Q: The target is a DUF2589 domain-containing protein from the Telluria group.

Target sequence: MNSINELFTVIRMAYAATFADAVASAADAHVEAALRNADGSLALEGAFGLPMRIDLIPRRGAQAGKSLSIDSEQRMLFSVHAVSMPPATLYIAPFVWDCISLRISGMTAQQAGAVLAPWFMEWFDPHDTNRQNQEGLFGVVHFLSDPCEEGGMVAANLDLGSAPPEALEDLLARLAAAGASDIRLA

Starting minibinder: MRLIVTFIAPDGEEVELDIDEDTDELTDKQKQHLRFLKKQLNRGYEGDKVKFSARELANQLFPDLDEDDEVEVRIYDPDTGKEKILIV

In silico complex, binder last:
């Protein structure tokens, strides 16, 4: 593996292929729909007021109107990578694109949230302006849990959805620039 | 999607969630936490990863939990037969 970008591209590709197949098989579905209140505004929850997206909502068939979650069973196996991103060190353990455990040292939960929330909103596409790519996907993040203190680190769960590898690289760069000392992906 | 999750709070209060994607008893965010937990269980994730997700769900259901409170969580996926019991 020659770069972080190449690693993230391969990890995303394994998940995105399963997602793209599901989109094609659904024939007619809402893809990556943002959850909204009855008045059409984004449904925002938690301490940082974050929205979320659902993978698929079929329009027809036995599953019509139901929220479906794509589950790729593929997980690359590799040894933990340690990568320098001064002043931080990045540790990458095997993860699946839609199910990332994020751990951060050197910041409080409030400081991490101040970085994570704007980043999430930028890659969420809150106005649904993105177009579907060749995979049939919109290139958007789906879910971020509220960052909280756990065992001397800040912890959060992240579903990158269809976001490109550049979204994760951007997150890591923002955390390093904000003073994170360790950043762990698993 | 279906998942059965049982929480036993420190005071002995027990809450069982039999989650179907059709239920309207849970908020959309609570359902997303459950989807995350189900994925972790079925992918064979261990240790702190599953515990964090289970704790986040417990915090949503029991907002008065103190940081030091321990909650027993029993997770069963009837679709796959996989099961896990945690103290979080």
């Amino acid at each position: 593996m020659n770069s972080i970008n190449e690693l993230f591209t391969v990890i995303r590709m394994a998940y995105a292929a399963t997602f793209a197949d599901a989109v094609a098989s659904a024939a007619d579905a809402h893809v990556e729909a943002a959850l909204r209140n009855a008045d059409g505004s984004l449904a925002l929850e938690g301490a940082f007021g974050l929205p979320m997206r659902i993978d698929l909502i079929p329009r027809r068939g036995a599953q019509a109107g139901k929220s479906l979650s794509i589950d790729s069973e593929q997980r690359m196996l590799f040894s933990v990578h340690a990568v320098s991103m001064p002043p931080a060190t990045l540790y990458i353990a095997p993860f699946v694109w839609d199910c990332i455990s994020l751990r951060i040292s050197g910041m409080t939960a409030q400081q991490a949230g101040a970085v994570l929330a704007p980043w999430f909103m930028e890659w969420f596409d809150p106005h649904d302006t993105n177009r579907q790519n060749q995979e049939g996907l919109f290139g958007v993040v789906h879910f971020l849990s509220d960052p909280c203190e756990e065992g001397g680190m800040v912890a959060a769960n992240l579903d990158l959805g269809s976001a490109p590898p550049e979204a994760l690289e951007d997150l890591l760069a923002r955390l390093a620039a904000a003073g994170a000392s360790d950043i762990r992906l698993a | 999607m279906r998942l059965i999750v049982t929480f036993i709070a420190p005071d002995g209060e027990e809450v069982e969630l039999d989650i179907d994607e059709d239920t309207d008893e849970l908020t959309d965010k609570q359902k997303q936490h459950l989807r995350f937990l189900k994925k972790q269980l079925n992918r064979g994730y261990e240790g702190d990863k599953v515990k964090f997700s289970a704790r986040e769900l417990a915090n949503q259901l029991f907002p008065d939990l103190d940081e030091d409170d321990e909650v027993e969580v029993r997770i069963y996926d009837p679709d796959t037969g996989k099961e896990k019991i945690l103290i979080v």

A: Every structure and binding outcome here comes from computational prediction rather than measurement.

Q: The first trial makes the replacements F36V/K39Q in the binder's first helix. What happens?

A: The variant is predicted to bind far more weakly. In the parent sequence, Phe36 rests against the target's Cys99, Phe143, Asn157 and Leu158, while binder Lys39 forms a salt bridge with target Asp98. Valine is much smaller than phenylalanine and glutamine is uncharged, so either loss could matter. The variant cannot be placed reliably, leaving its contacts unknown.

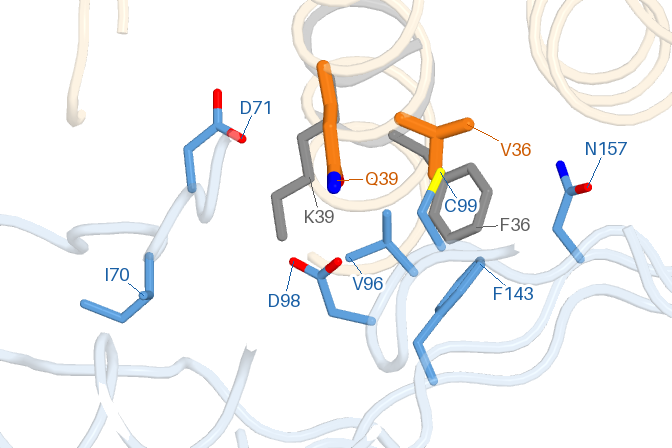
F36V/K39Q overlaid on the parent pose, with old side chains gray, new ones orange and target residues blue, including Asp98, Cys99 and Phe143. Throughout, dashed lines are the polar contacts of just the one model drawn; only those that persist from model to model count as bonds in the text.

Q: What about F36E/D48K, spanning the first and second helices?

A: This pair is expected to reduce affinity sharply, and no dependable pose emerges. Glutamate would bring a charge into the largely nonpolar patch that binder Phe36 covers. Binder Asp48 only grazes target Arg103, making F36E the likelier cause, though the trial does not separate them.

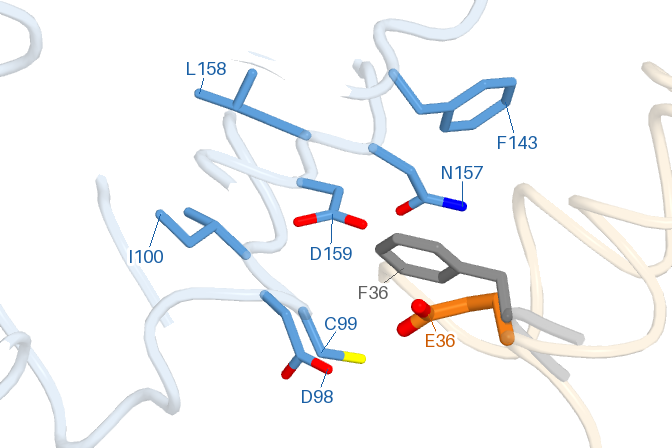
F36E overlaid on the parent pose, near target Cys99, Phe143, Leu158 and Asp159.

Q: How does D28R/K39R, in the first helix, fare?

A: It is predicted to destabilize the complex. Binder Asp28 lies against target Leu35, and binder Lys39 hydrogen bonds to target Ser69 besides pairing with Asp98. One replacement reverses a charge, while the other keeps it on a bulkier group. Without a trustworthy pose, the cause remains open.

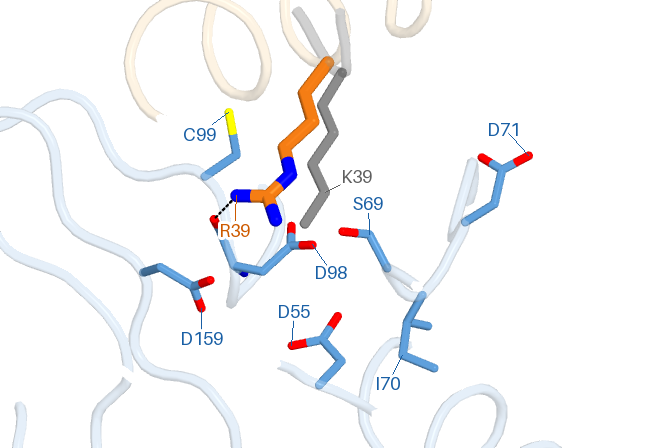
K39R beside target Ser69, Asp71 and Asp98.

Q: And K39I/F52E?

A: Weaker binding is predicted, again with no reliable placement. Isoleucine cannot keep the salt bridge to target Asp98. Phe52, in the binder's second helix, lies across target strand residues Cys148, Glu150, Ala155, Ala156 and Asn157. Glutamate would give up that flat ring and might be repelled by Glu150.

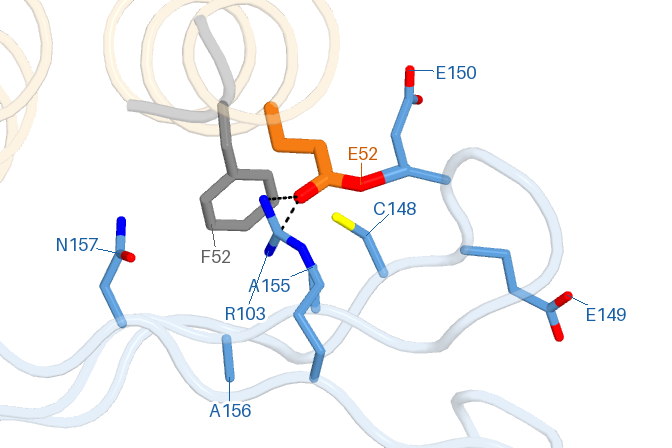
F52E near target Cys148, Glu150 and Ala155.

Q: What does Q32F/Y45F do?

A: It is predicted to be damaging. Gln32, in the binder's first helix, touches target Met52 and Phe143, and Tyr45, in a binder loop, touches target Arg75 and Cys99. Both replacements remove polar groups, and Q32F adds bulk, but the pose is too uncertain to show what matters.

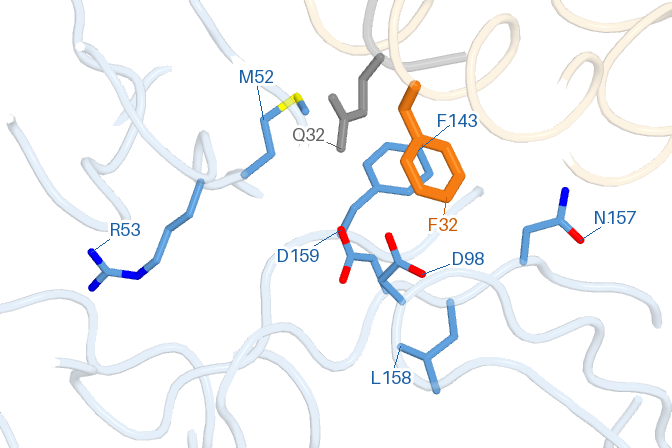
Q32F near target Met52, Phe143 and Asp159.

Q: How does R43E/F52L compare with the parent sequence?

A: The pair is predicted to be tolerated, with no clear gain, so it is not kept. Arg43, in the binder's first helix, forms salt bridges with target Asp71 and Asp98, whereas glutamate pairs with target Arg75. Binder Leu52 retains target Cys148, Ala155 and Ala156 but misses Glu150 and Asn157. The pose shifts, and new hydrogen bonds, including one from binder Gln32 to target Asp159, may offset the losses.

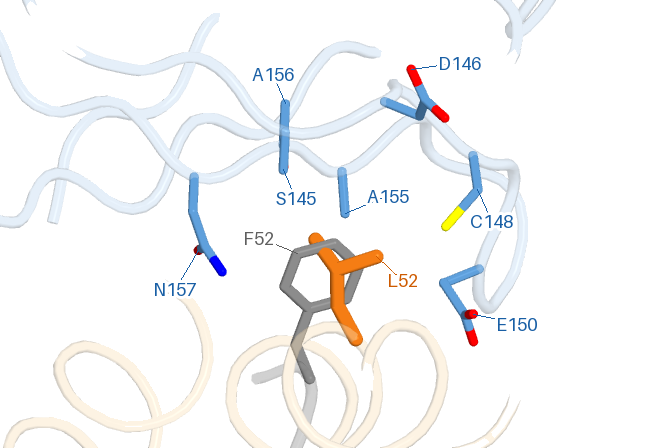
F52L beside target Cys148, Ala155 and Ala156.

Q: What comes of E56Q/I85E, in the second helix and fourth strand?

A: It is expected to enhance affinity greatly, and it becomes the parent sequence. Binder Glu56 brushes target Asp146 and Cys148, and glutamine just as lightly meets Ser145 and Cys148. Binder position 85 has no lasting contact either way. Removing a negative charge near Asp146 may ease repulsion, but neither replacement is tested alone. Elsewhere, binder Asp28 gains contact with target Ile54 and Ser67, and binder His33 with target Phe143, although salt bridges from binder Asp22 to target Lys66 and binder Arg43 to target Asp98 disappear.

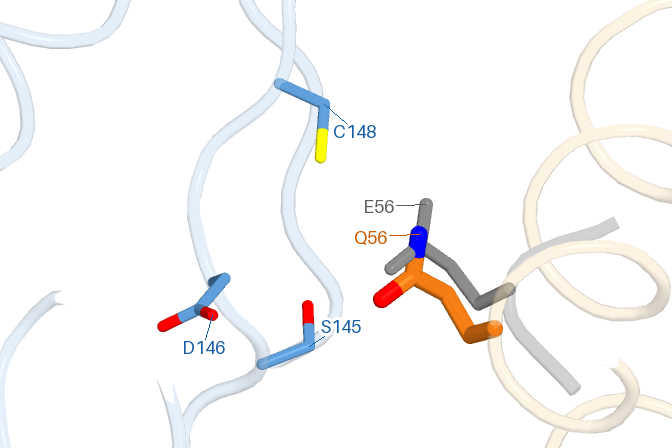
E56Q near target Ser145, Asp146 and Cys148.

Q: What is the effect of S53N, in the second helix?

A: This replacement is predicted to destabilize the complex severely. Binder Ser53 hydrogen bonds to target Asn157, which the binder's Phe36 and Phe52 also touch. Asparagine can form hydrogen bonds too, but may be too large here. No credible pose is available to confirm that.

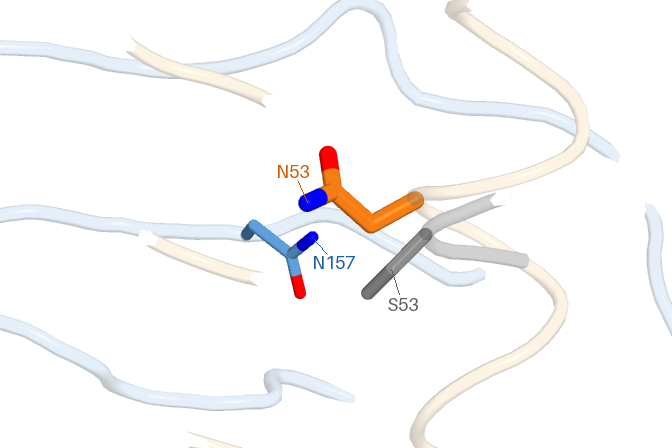
S53N beside target Asn157.

Q: And F52L on its own?

A: Much weaker binding is predicted. Leucine keeps target Ala155, Ala156 and Asn157 but loses Cys148 and Glu150. The pose shifts, and the recently gained contacts of binder Asp28 and His33 vanish. Leucine is tolerated alongside R43E in the starting sequence, so its cost apparently depends on the rest of the binder.

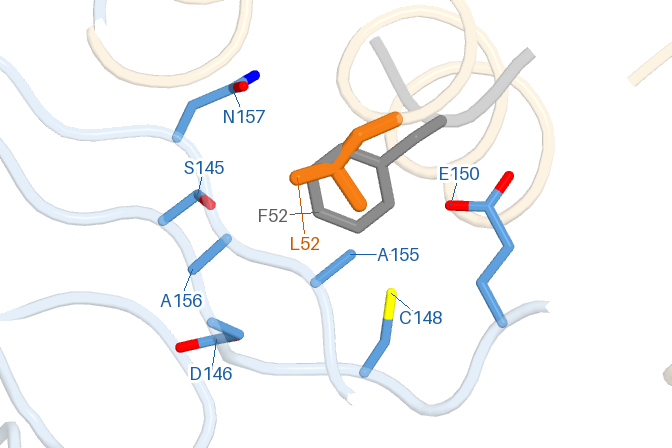
F52L near target Cys148, Glu150 and Asn157.

Q: How does K29T/K51L turn out?

A: It is predicted to bind more tightly, and both replacements are carried forward. Lys29, in the binder's first helix, lies against target Leu35 and Met52 and forms a salt bridge with Glu45. Threonine keeps only Glu45, through packing and a hydrogen bond. Position 51, in the binder's second helix, makes no persistent contact before or after, but nearby Asp48 gains a salt bridge with target Arg103. Removing Lys51 might free that aspartate, though either replacement could be responsible.

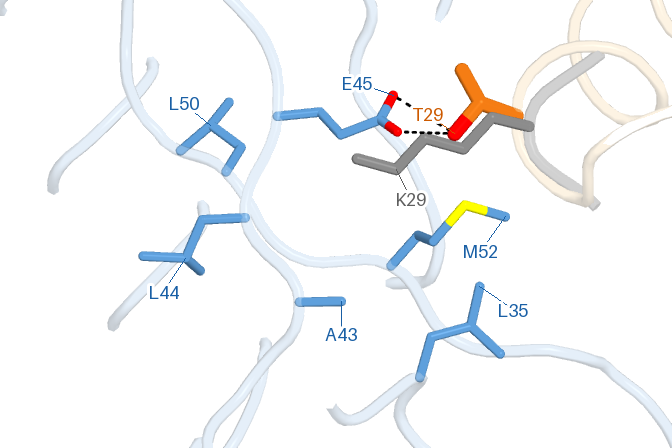
K29T near target Leu35, Glu45 and Met52.

Q: What does F36Q/F52L do to this parent sequence?

A: It is predicted to be very damaging. Binder Gln36 keeps only target Phe143, losing Cys99 and the stretch from Asn157 to Asp159. Binder Leu52 again misses target Cys148 and Glu150. Both patches lose an aromatic ring, and the thinner packing plausibly accounts for the outcome.

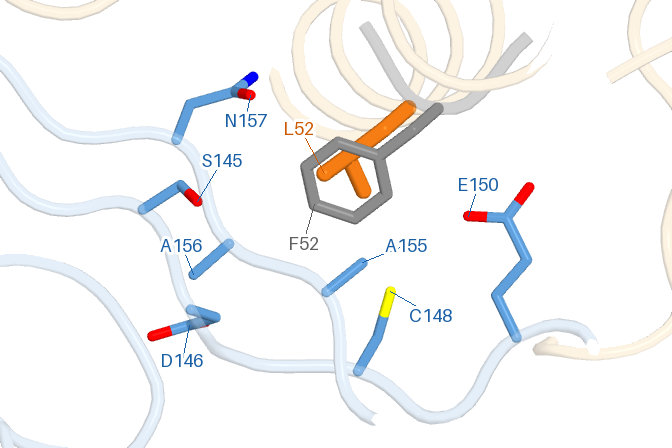
F52L among target Cys148, Glu150, Ala155 and Ala156.

Q: What about N42S, in the first helix?

A: Predicted affinity is essentially unchanged, and the parent sequence stays. Neither asparagine nor serine holds a steady target contact here, which fits the neutral outcome.

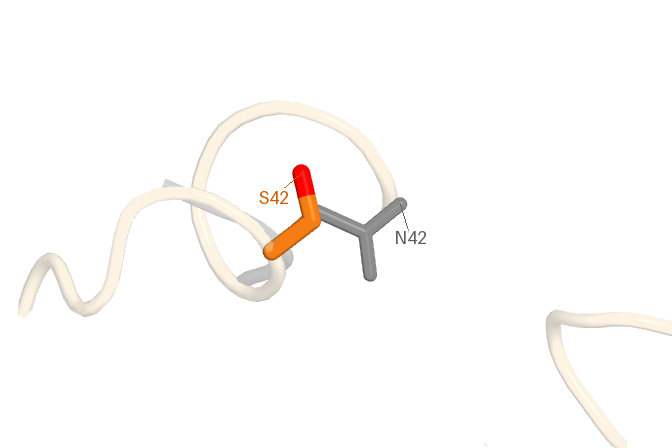
N42S, with no target residue close enough to be drawn.

Q: And R35M/K38E, in the same helix?

A: These replacements are expected to reduce affinity. Binder Arg35 forms salt bridges with target Asp98 and Asp159 and a hydrogen bond to the Asp98 backbone. Methionine merely rests against target Ser69. Binder position 38 has no steady contact in either form, though glutamate there could add longer-range repulsion from this acidic patch.

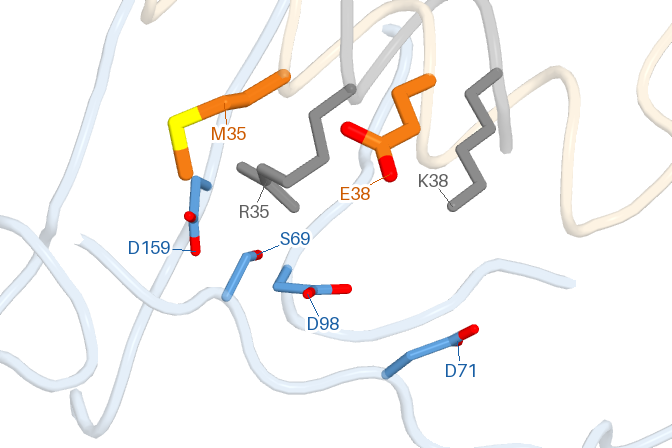
R35M/K38E near target Ser69, Asp71, Asp98 and Asp159.

Q: How does F52L alone fare now that K29T/K51L is present?

A: It is again predicted to bind far more weakly. Leucine loses target Cys148 and Glu150, and binder Asp28 lets go of target Ile54 and Ser67. A new hydrogen bond from binder Gln56 to the backbone of target Asp146 apparently cannot compensate. In this background, the ring may help seat the whole binder.

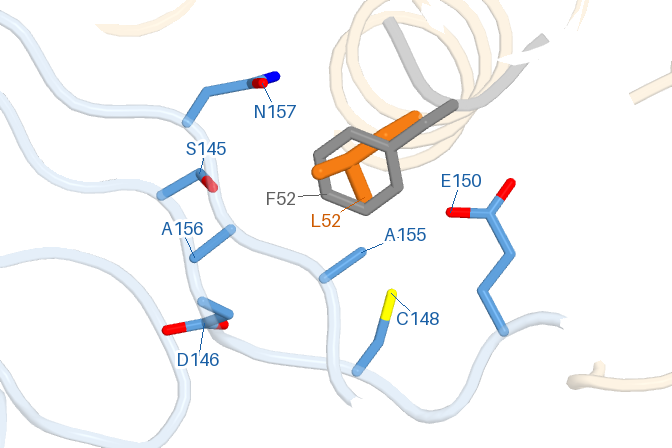
F52L with target Asp146, Cys148, Glu150 and Asn157.

Q: What happens with D28F, in the first helix?

A: It is predicted to stabilize the complex and joins the parent sequence. Aspartate touches target Leu35 and Ile54 and hydrogen bonds to Ser67. Phenylalanine gives up that bond but keeps both hydrophobic neighbors, which probably suit a nonpolar ring better than a charge. The binder's Lys39, Arg43 and Asp48 also gain backbone-mediated hydrogen bonds with target Ile70, Arg75 and Arg103, respectively, while binder Thr29 loses target Glu45.

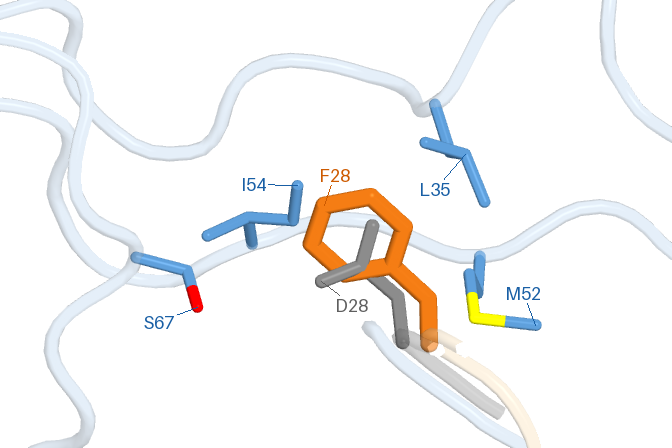
D28F near target Leu35, Met52, Ile54 and Ser67.

Q: What does R35Y do?

A: A reduction in affinity is expected. Tyrosine hydrogen bonds to the backbone of target Ser67 but cannot reproduce arginine's salt bridges with target Asp98 and Asp159. Binder Lys39 picks up Asp159, seemingly without making up the difference. Together with R35M/K38E, this suggests that binder position 35 benefits from a positive charge.

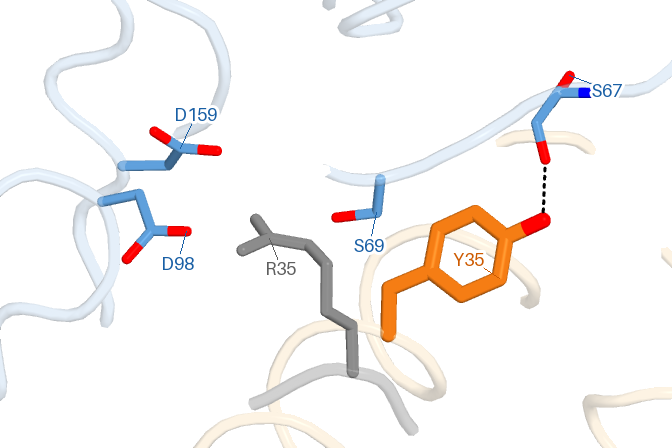
R35Y near target Ser67, Asp98 and Asp159.

Q: And K39E, one helical turn along?

A: The charge reversal is predicted to be tolerated, with about the same affinity, and is not kept. Lysine pairs with target Asp98 and hydrogen bonds to the Ile70 backbone. Glutamate pairs with target Arg75 instead and still touches Cys99, while binder Arg43 loses its contacts with target Arg75 and Val96. With both charges nearby, the target seems able to partner either side chain.

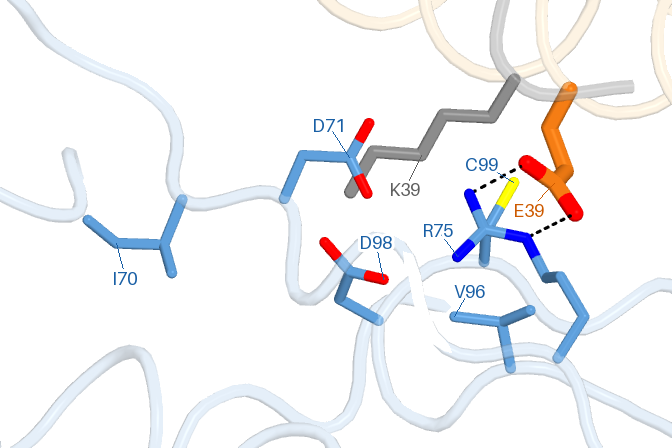
K39E near target Asp71, Arg75, Asp98 and Cys99.

Q: Which design is best overall?

A: The one carrying D28F/K29T/K51L/E56Q/I85E, which has a confidently modelled interface and is predicted to bind far more tightly than the start.

Final sequence: MRLIVTFIAPDGEEVELDIDEDTDELTFTQKQHLRFLKKQLNRGYEGDKVLFSARQLANQLFPDLDEDDEVEVRIYDPDTGKEKELIV

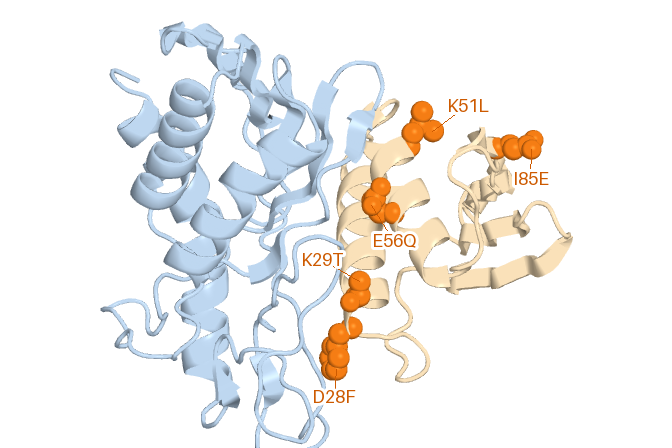
The final complex, with the target pale blue, the binder pale orange and the side chains that differ from the start as orange spheres.

Q: What does this target want from a binder?

A: The predictions favor aromatic rings at three binder positions: Phe36 against the target's Cys99 and Phe143, Phe52 across its strands at Cys148, Glu150 and Ala155 to Asn157, and Phe28 against its Leu35 and Ile54. They also favor a small hydrogen-bonding Ser53 facing target Asn157 and a positive Arg35 facing target Asp98 and Asp159.

Binder positions 39 and 43 appear more adaptable, since glutamate at either can reach target Arg75, although R43E is seen only alongside F52L. E56Q/I85E and K29T/K51L are predicted to be advantageous as pairs, so residues at or beyond the edge of the interface deserve attention too.

The predictions argue against asparagine at binder position 53 and against removing the charge at 35. Every variant that replaces Phe36 also fares poorly, though each carries another replacement. Phe52 is best left aromatic, since even leucine, tolerated in one combination, is predicted to be very damaging in the improved backgrounds.